# Substitutions in a minibinder against a Trichostrongylus colubriformis VWFA protein

The target was a VWFA domain-containing protein from the parasitic nematode Trichostrongylus colubriformis. Its binding site consisted mostly of loops, bordered by a few helical residues, and the binder was a 64-residue helical miniprotein.

Target sequence: MICMSCNTREITRSVVFIIDDSGSVGTNGWEEQKKFVANAVSKHLKGARTGVVKIHCPARKMLDMGLHTPAEIMSSLGSYTNGWSGLGDAAYIAEQMLLRETTSAKGVIWLSDGEPNCMEHHGSYEYIASDKWRREKVKIVYVAVNSSPTNQNILRVAGDSSNVIPGGTFGNLGQLDILQNVMEKFCDAID

Starting binder sequence: DELEDFFEDAKRGLLPAEEAYRRLRRNPRLLREFLRAYRRLVREGDLNLQRYSRFLYRIIERDR

Backbone model:
């Protein structure tokens, strides 16, 4: 039986969530993403260091790497602002956050439609970062939301279709099997 | 040239492609210059410029 929980005392973890504040998301979609992150942390990533980056123009670090409660996550992520999609700058920030981490297992969980739409300081950096992350055994799981799981940008970042989870729409991220499927992919390589 | 300056300003300001389109609509000569240069931009530009030019072109085509 494959262990599907990351909650083990002997493995230290750092996880960055990259979440979407662009026009296709909406207020309800933003709230669903906040709940997704909070539930992931409380149910599957207890004891892990977590951080959150917002896809936006400019992309923004919303929560520093650290041990956070679900309540802190909900309050720190704030409200939907419809801020466009800077995917490369988001990946750049996530990489800087992970570079400071000394934990034994690192991961990145994307919630996105894969479509950047603004000029960025680090445009296309999501490709460079994802290649580096795979070389360094950082686990990437990509939830394709409002997009096909075969979207070429998404596949390029995820590296392989096995790392992509169909996410439906932002409004239905609260479906239990989406979170479960993400955690199966993310945690299953651990003991 | 004027088009190069436009994209340098866009990079400095992290300009959304929708806002770039609005600026080009107010400057028809520059819009025509972009359209004439489009194939060069997506073939010869850096990856950032190639990607942004494709988004901008898609927005222009949406409104035709």
């Amino acid at each position: 039986m494959i262990c599907m929980s990351c909650n083990t005392r002997e493995i230290t973890r750092s996880v960055v969530f990259i979440i979407d504040d662009s026009g296709s998301v909406g207020t309800n979609g933003w709230e669903e993403q906040k709940k997704f992150v909070a539930n992931a942390v409380s149910k599957h990533l207890k004891g892990a260091r977590t951080g959150v980056v917002k896809i936006h123009c400019p992309a923004r670090k919303m929560l520093d790497m650290g041990l956070h409660t679900p309540a802190e996550i909900m309050s720190s992520l704030g409200s939907y602002t419809n801020g466009w999609s800077g995917l490369g700058d988001a990946a750049y920030i996530a990489e800087q956050m992970l570079l400071r981490e000394t934990t034994s297992a690192k991961g990145v969980i994307w919630l996105s439609d894969g479509e950047p739409n603004c000029m960025e300081h680090h445009g296309s950096y999501e490709y460079i970062a994802s290649d580096k992350w795979r070389r360094e055994k950082v686990k990437i799981v990509y939830v394709a939301v409002n997009s096909s799981p075969t979207n070429q940008n998404i596949l390029r970042v995820a590296g392989d279709s096995s790392n992509v989870i169909p996410g439906g729409t932002f409004g239905n991220l609260g479906q239990l099997d989406i979170l479960q499927n993400v955690m199966e992919k993310f945690c299953d390589a651990i003991d | 040239d004027e088009l190069e300056d436009f994209f340098e300003d866009a990079k400095r300001g992290l300009l959304p492609a929708e806002e770039a389109y609005r600026r080009l609509r107010r400057n028809p000569r520059l819009l025509r210059e972009f359209l004439r240069a489009y194939r060069r931009l997506v073939r010869e530009g850096d990856l950032n410029l190639q990607r942004y030019s494709r988004f901008l072109y898609r927005i222009i085509e949406r409104d035709r």

At the outset, the binder's first and fourth helices met the target loop running from Pro116 to Ser124. Binder residues 14 to 18, leading into the second helix, formed backbone hydrogen bonds with that loop and also reached target Pro58 and Trp84.

All structures and outcomes described here were computed rather than measured. Each mutant was made from the best design so far and compared with it, and substitutions were carried forward only where stated.

## A10V

With A10V, predicted affinity for the target worsened. Binder Ala10, in the first helix, had only grazed target Met119, and the valine mutant could not be placed reliably on the target. A β-branched side chain may have suited this helical position poorly.

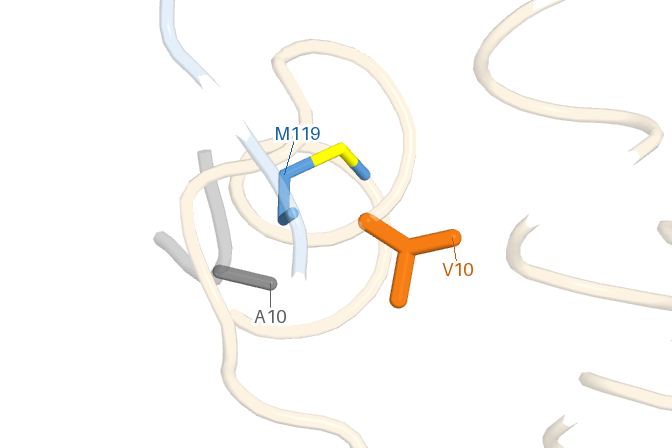
A10V overlaid on the earlier pose beside target Met119, with the old side chain gray, the new one orange and the target blue. Dashes in these pictures mark polar contacts in a single prediction; the text counts only contacts that most of the models share.

## A17E + Y52I

The pair A17E + Y52I underperformed the starting design in the predictions. Binder Ala17 had shared a backbone hydrogen bond with target Asn117, while Tyr52, in the fourth helix, lay against target Cys118 and Met119. No dependable complex emerged, and either substitution could have been responsible.

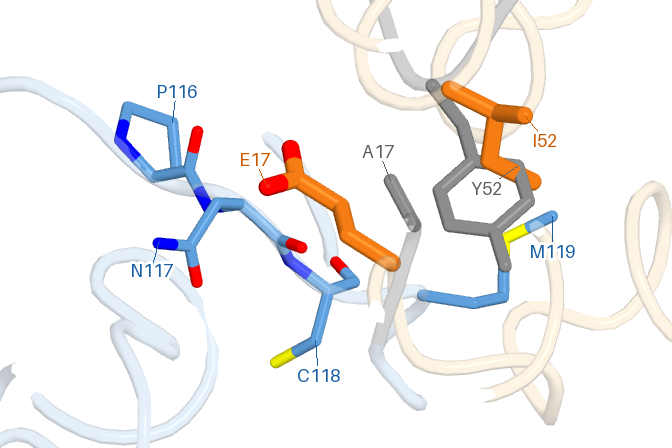
A17E + Y52I overlaid on the earlier pose, with target Pro116, Asn117, Cys118 and Met119.

## L14W

The L14W mutant was expected to bind far more tightly than the starting design, and it became the best design so far. Leu14, in the binder's loop, had rested against target Pro58, Glu120 and His121. Tryptophan kept Pro58 and His121, exchanged Glu120 for Cys57, and formed a hydrogen bond to target Asp89. An indole offers both a broad face and an NH donor, which probably suited this partly polar spot.

Elsewhere, binder Lys11 gained a backbone hydrogen bond to target His121, and binder Asn48 bonded to the backbone of target Gly123. Binder Pro16 lost its contact with target Cys118.

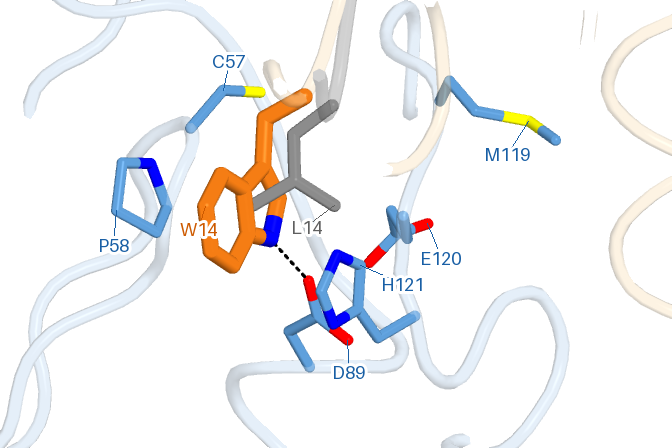
L14W among target Cys57, Pro58, Asp89 and Met119 to His121.

## W14G

W14G was predicted to leave the binder far less able to bind. Glycine merely brushed the target, giving up the indole's packing and its bond to Asp89. The hydrogen bonds that binder Lys11 and Asn48 had just gained also vanished, suggesting that tryptophan had steadied the wider interface. New contacts from binder Phe7 to target Met119 and from binder Pro16 to target Cys57 did not compensate.

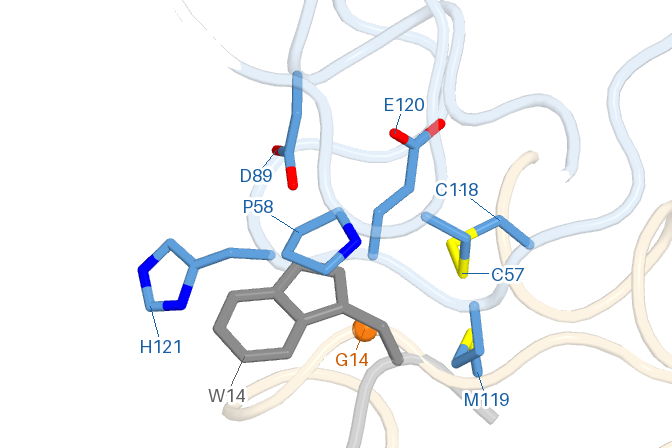
W14G among target Cys57, Pro58, Asp89 and Cys118 to His121.

## F7M + Y52L

Once F7M + Y52L was introduced, the modelled interaction weakened sharply. Phe7, in the binder's first helix, had made only glancing contact with target Met119, whereas binder Tyr52 had covered Cys118 and Met119. With both aromatic rings gone, no convincing binding arrangement was found, and their separate contributions remained unknown.

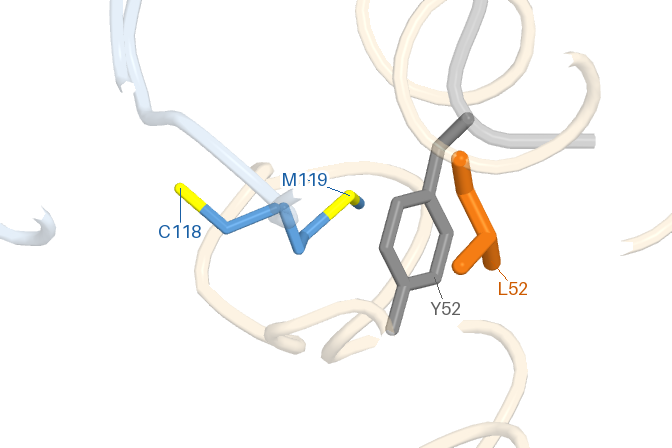
Y52L overlaid on the earlier pose beside target Cys118 and Met119.

## L15W + Y52F

With L15W + Y52F, predicted affinity improved, and both substitutions were carried forward alongside Trp14. In the binder's loop, Trp15 kept leucine's backbone hydrogen bond with target Met119. Binder Phe52 lay against target Cys118 and Met119 as tyrosine had, so that packing did not require the hydroxyl. The unchanged contacts did not explain the gain, and neither substitution was tested alone.

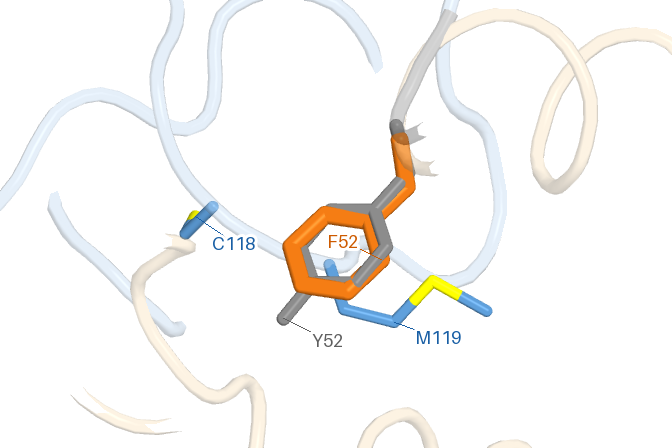
Y52F beside target Cys118 and Met119.

## F55L

F55L fell far short of the best design so far in predicted binding. Phe55, in the binder's fourth helix, had leaned on target Pro116 and Asn117, and the mutant had no reliable placement. Aromatic rings often pack well against proline, but this result alone could not establish that a ring was required.

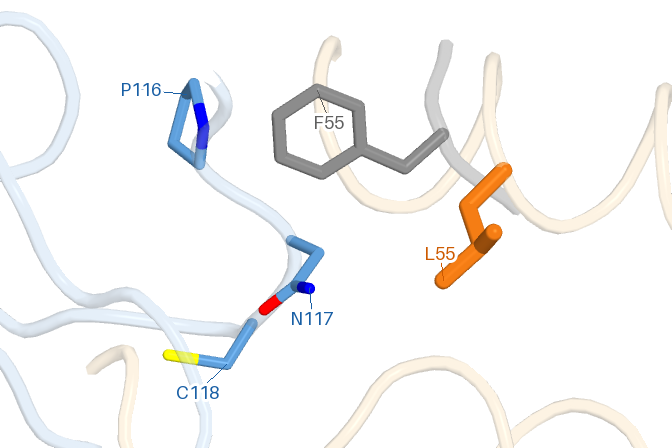
F55L overlaid on the earlier pose beside target Pro116, Asn117 and Cys118.

## W15E + F55L

The W15E + F55L mutant was expected to bind far more weakly than the best design so far. Binder Trp15 had bonded to target Met119 through its backbone, as glutamate could in principle do, but no trustworthy complex was obtained. Because F55L had already fared badly alone, the effect of the added charge was unclear.

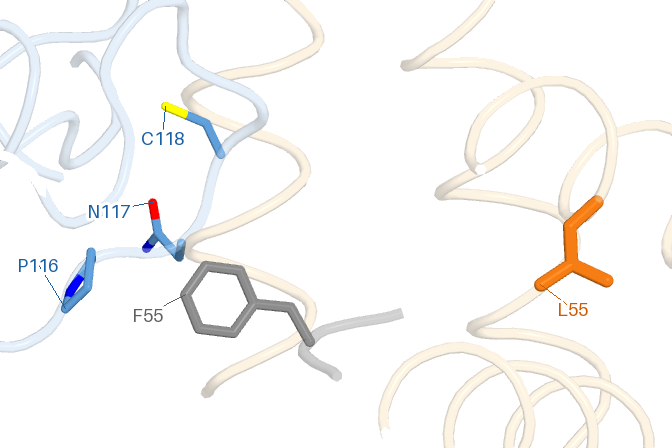
F55L from W15E + F55L, overlaid on the earlier pose near target Pro116 to Cys118.

## L49K + F55L

L49K + F55L was predicted to leave the binder much less able to engage the target. Leu49, in the binder's fourth helix, had lightly touched target Met119. Lysine there did not rescue the Leu55 binder, whose position on the target again remained uncertain.

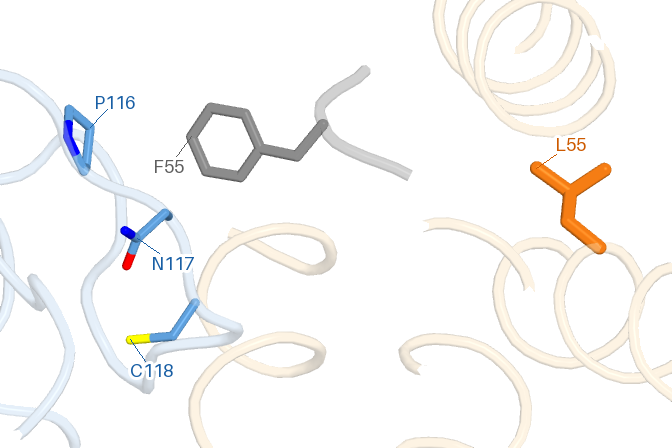
F55L from L49K + F55L, overlaid on the earlier pose near target Pro116 to Cys118.

## R51P

Once R51P was introduced, the computed interaction weakened greatly. Arg51, in the binder's fourth helix, had formed salt bridges with target Glu120 and Glu126 and lain along Pro116, Gly123 and Ser124. Proline retained only the Pro116 contact, and binder Asn48 lost its hydrogen bonds to the target backbone. The cost probably reflected both the missing positive charge at an acidic patch and proline's tendency to distort a helix.

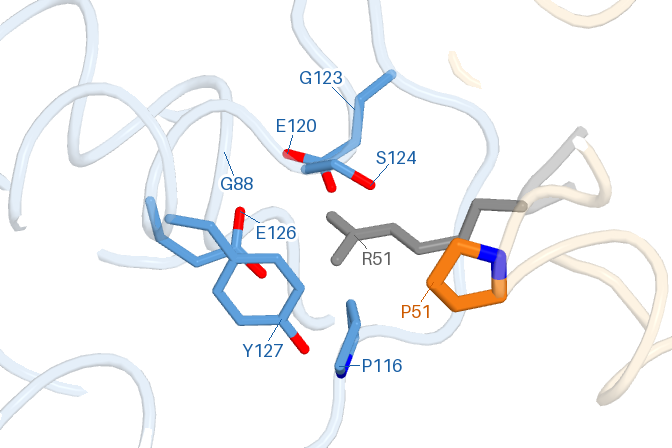
R51P with target residues including Pro116, Glu120, Gly123, Ser124 and Glu126.

## A10L + N48R

With A10L + N48R, predicted affinity dropped steeply. By this stage binder Ala10 sat against target Met119, and Asn48, in the fourth helix, bonded to the backbone of target Glu120 and Gly123. Either larger side chain might have crowded these close approaches, although the modelled complex was too uncertain to tell.

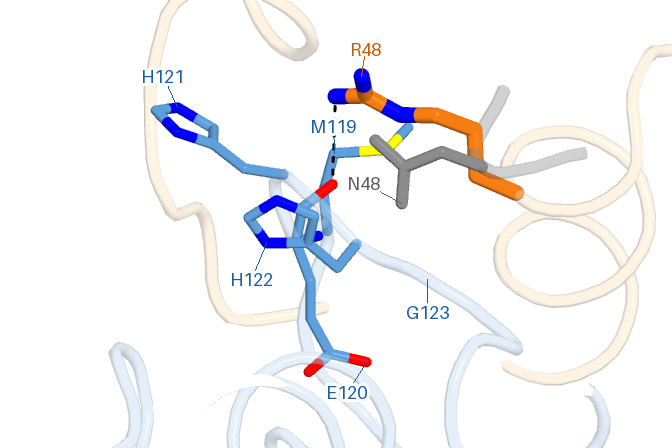
N48R beside target Met119 to Gly123.

## F7L + A17R

The pair F7L + A17R underperformed the best design so far by a wide predicted margin. Binder Leu7 still grazed target Met119, and Arg17, in the second helix, preserved the backbone hydrogen bond with target Asn117. Binder Phe55 lost its contact with Asn117, but so small a change did not readily explain so large a decline.

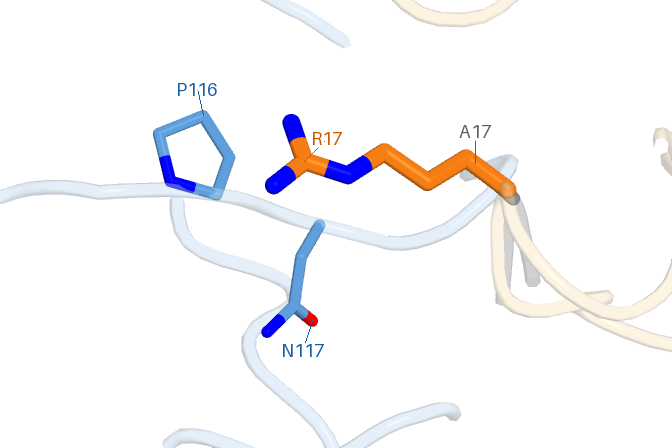
A17R beside target Pro116 and Asn117.

## K11P + E18F

The K11P + E18F mutant was expected to bind much more weakly. Binder Lys11 had contacted target Met119 and His121, with a backbone hydrogen bond to the latter, while binder Glu18 had rested on target Trp84. The mutant had no well-defined binding mode. Proline may have disturbed the first helix, but its effect could not be separated from that of Phe18.

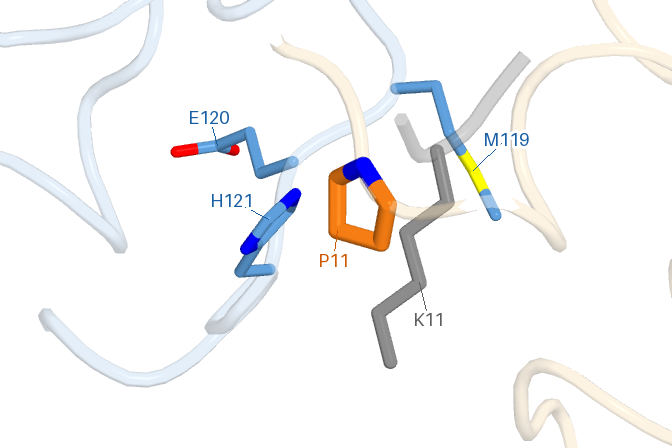
K11P overlaid on the earlier pose beside target Met119, Glu120 and His121.

## L41I + F55L

L41I + F55L was predicted to leave the binder better able to bind, and this mutant became the best design so far. Binder Leu55 packed against target Pro116 and Asn117 as phenylalanine had, and binder Asn48 gained contact with target His121. Position 41, in the binder's third helix, made no consistent contact with the target before or after.

Only L41I distinguished this mutant from the unsuccessful F55L mutant, so it made the difference in that setting. It may have adjusted packing between the binder's helices, although the interface contacts revealed no mechanism.

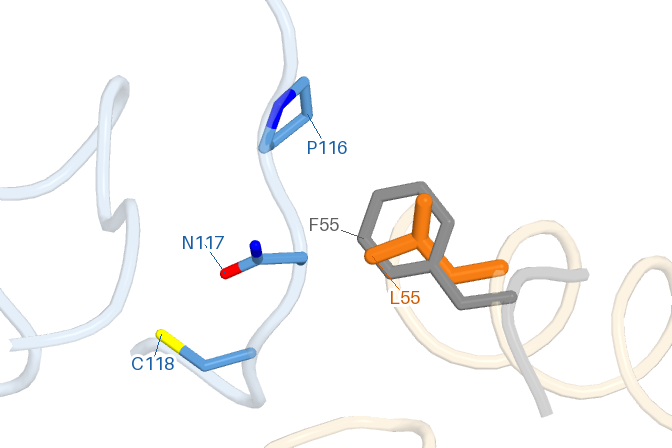
F55L from L41I + F55L, beside target Pro116, Asn117 and Cys118.

## K11Q + A17S

Once K11Q + A17S was introduced, the modelled interaction weakened severely. Binder Lys11 had engaged target Met119 and His121, and binder Ala17 had bonded to the backbone of target Asn117. Both replacements could in principle make the same backbone bonds, yet no credible complex resulted, suggesting that at least one of the original side chains mattered.

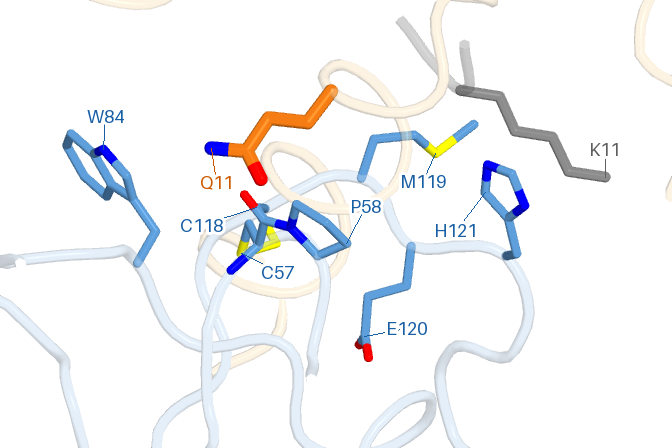
K11Q overlaid on the earlier pose, with target Cys57, Pro58, Trp84 and Cys118 to His121.

## L55Y

With L55Y, predicted affinity worsened greatly. Binder Tyr55 kept contact with target Pro116 but not Asn117. Along the same helix, Asn48 parted from target His121 and Arg51 from target Ser124. The longer, hydroxyl-bearing side chain may have shifted the helix on the target loop.

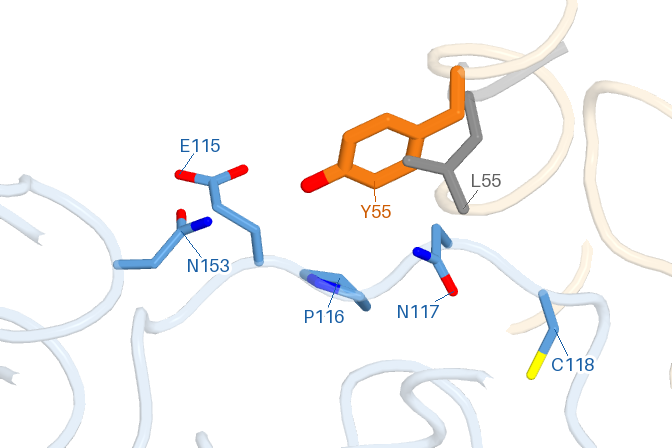
L55Y with target Glu115 to Cys118 and Asn153.

## The resulting design

The best design overall carried L14W + L15W + L41I + Y52F + F55L. It was predicted to bind far better than the starting design, and its interface was modelled with confidence.

Final binder sequence: DELEDFFEDAKRGWWPAEEAYRRLRRNPRLLREFLRAYRRIVREGDLNLQRFSRLLYRIIERDR

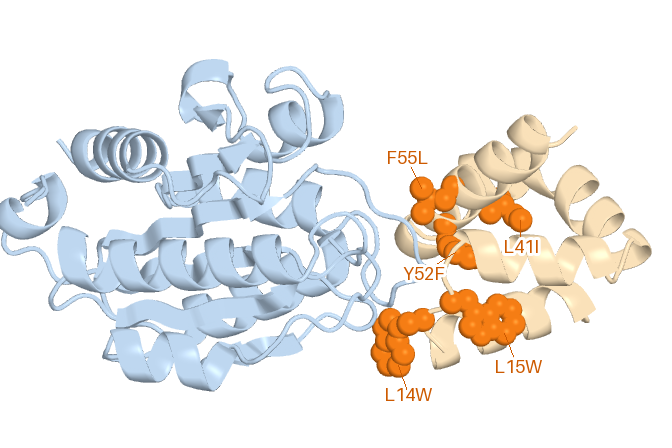
The whole final complex, with the target pale blue, the binder pale orange and side chains that differ from the start as orange spheres.

## What this target wants from a binder

The predictions favored tryptophan at binder position 14, where it combined packing against target Cys57, Pro58 and His121 with a hydrogen bond to Asp89. Beside it, binder Trp15 and Ala17 paired with the backbone of target Met119 and Asn117, and binder Pro16 met target Trp84. In the first helix, small Ala10 and long-chained Lys11 lay against target Met119.

On the binder's fourth helix, the favored arrangement had a short amide at 48 bonding to the target backbone, arginine at 51 facing target Glu120 and Glu126, and phenylalanine at 52 over target Cys118 and Met119. Position 55 suited a nonpolar side chain reaching both target Pro116 and Asn117, with leucine favored only alongside binder Ile41.

The predictions disfavored valine at binder position 10, glycine at 14, proline at 51 and tyrosine at 55. Substitutions at 7, 11, 17, 18 and 48, and aliphatic residues at 52, also fared poorly, but they were tested only in pairs, so the case against each was less certain.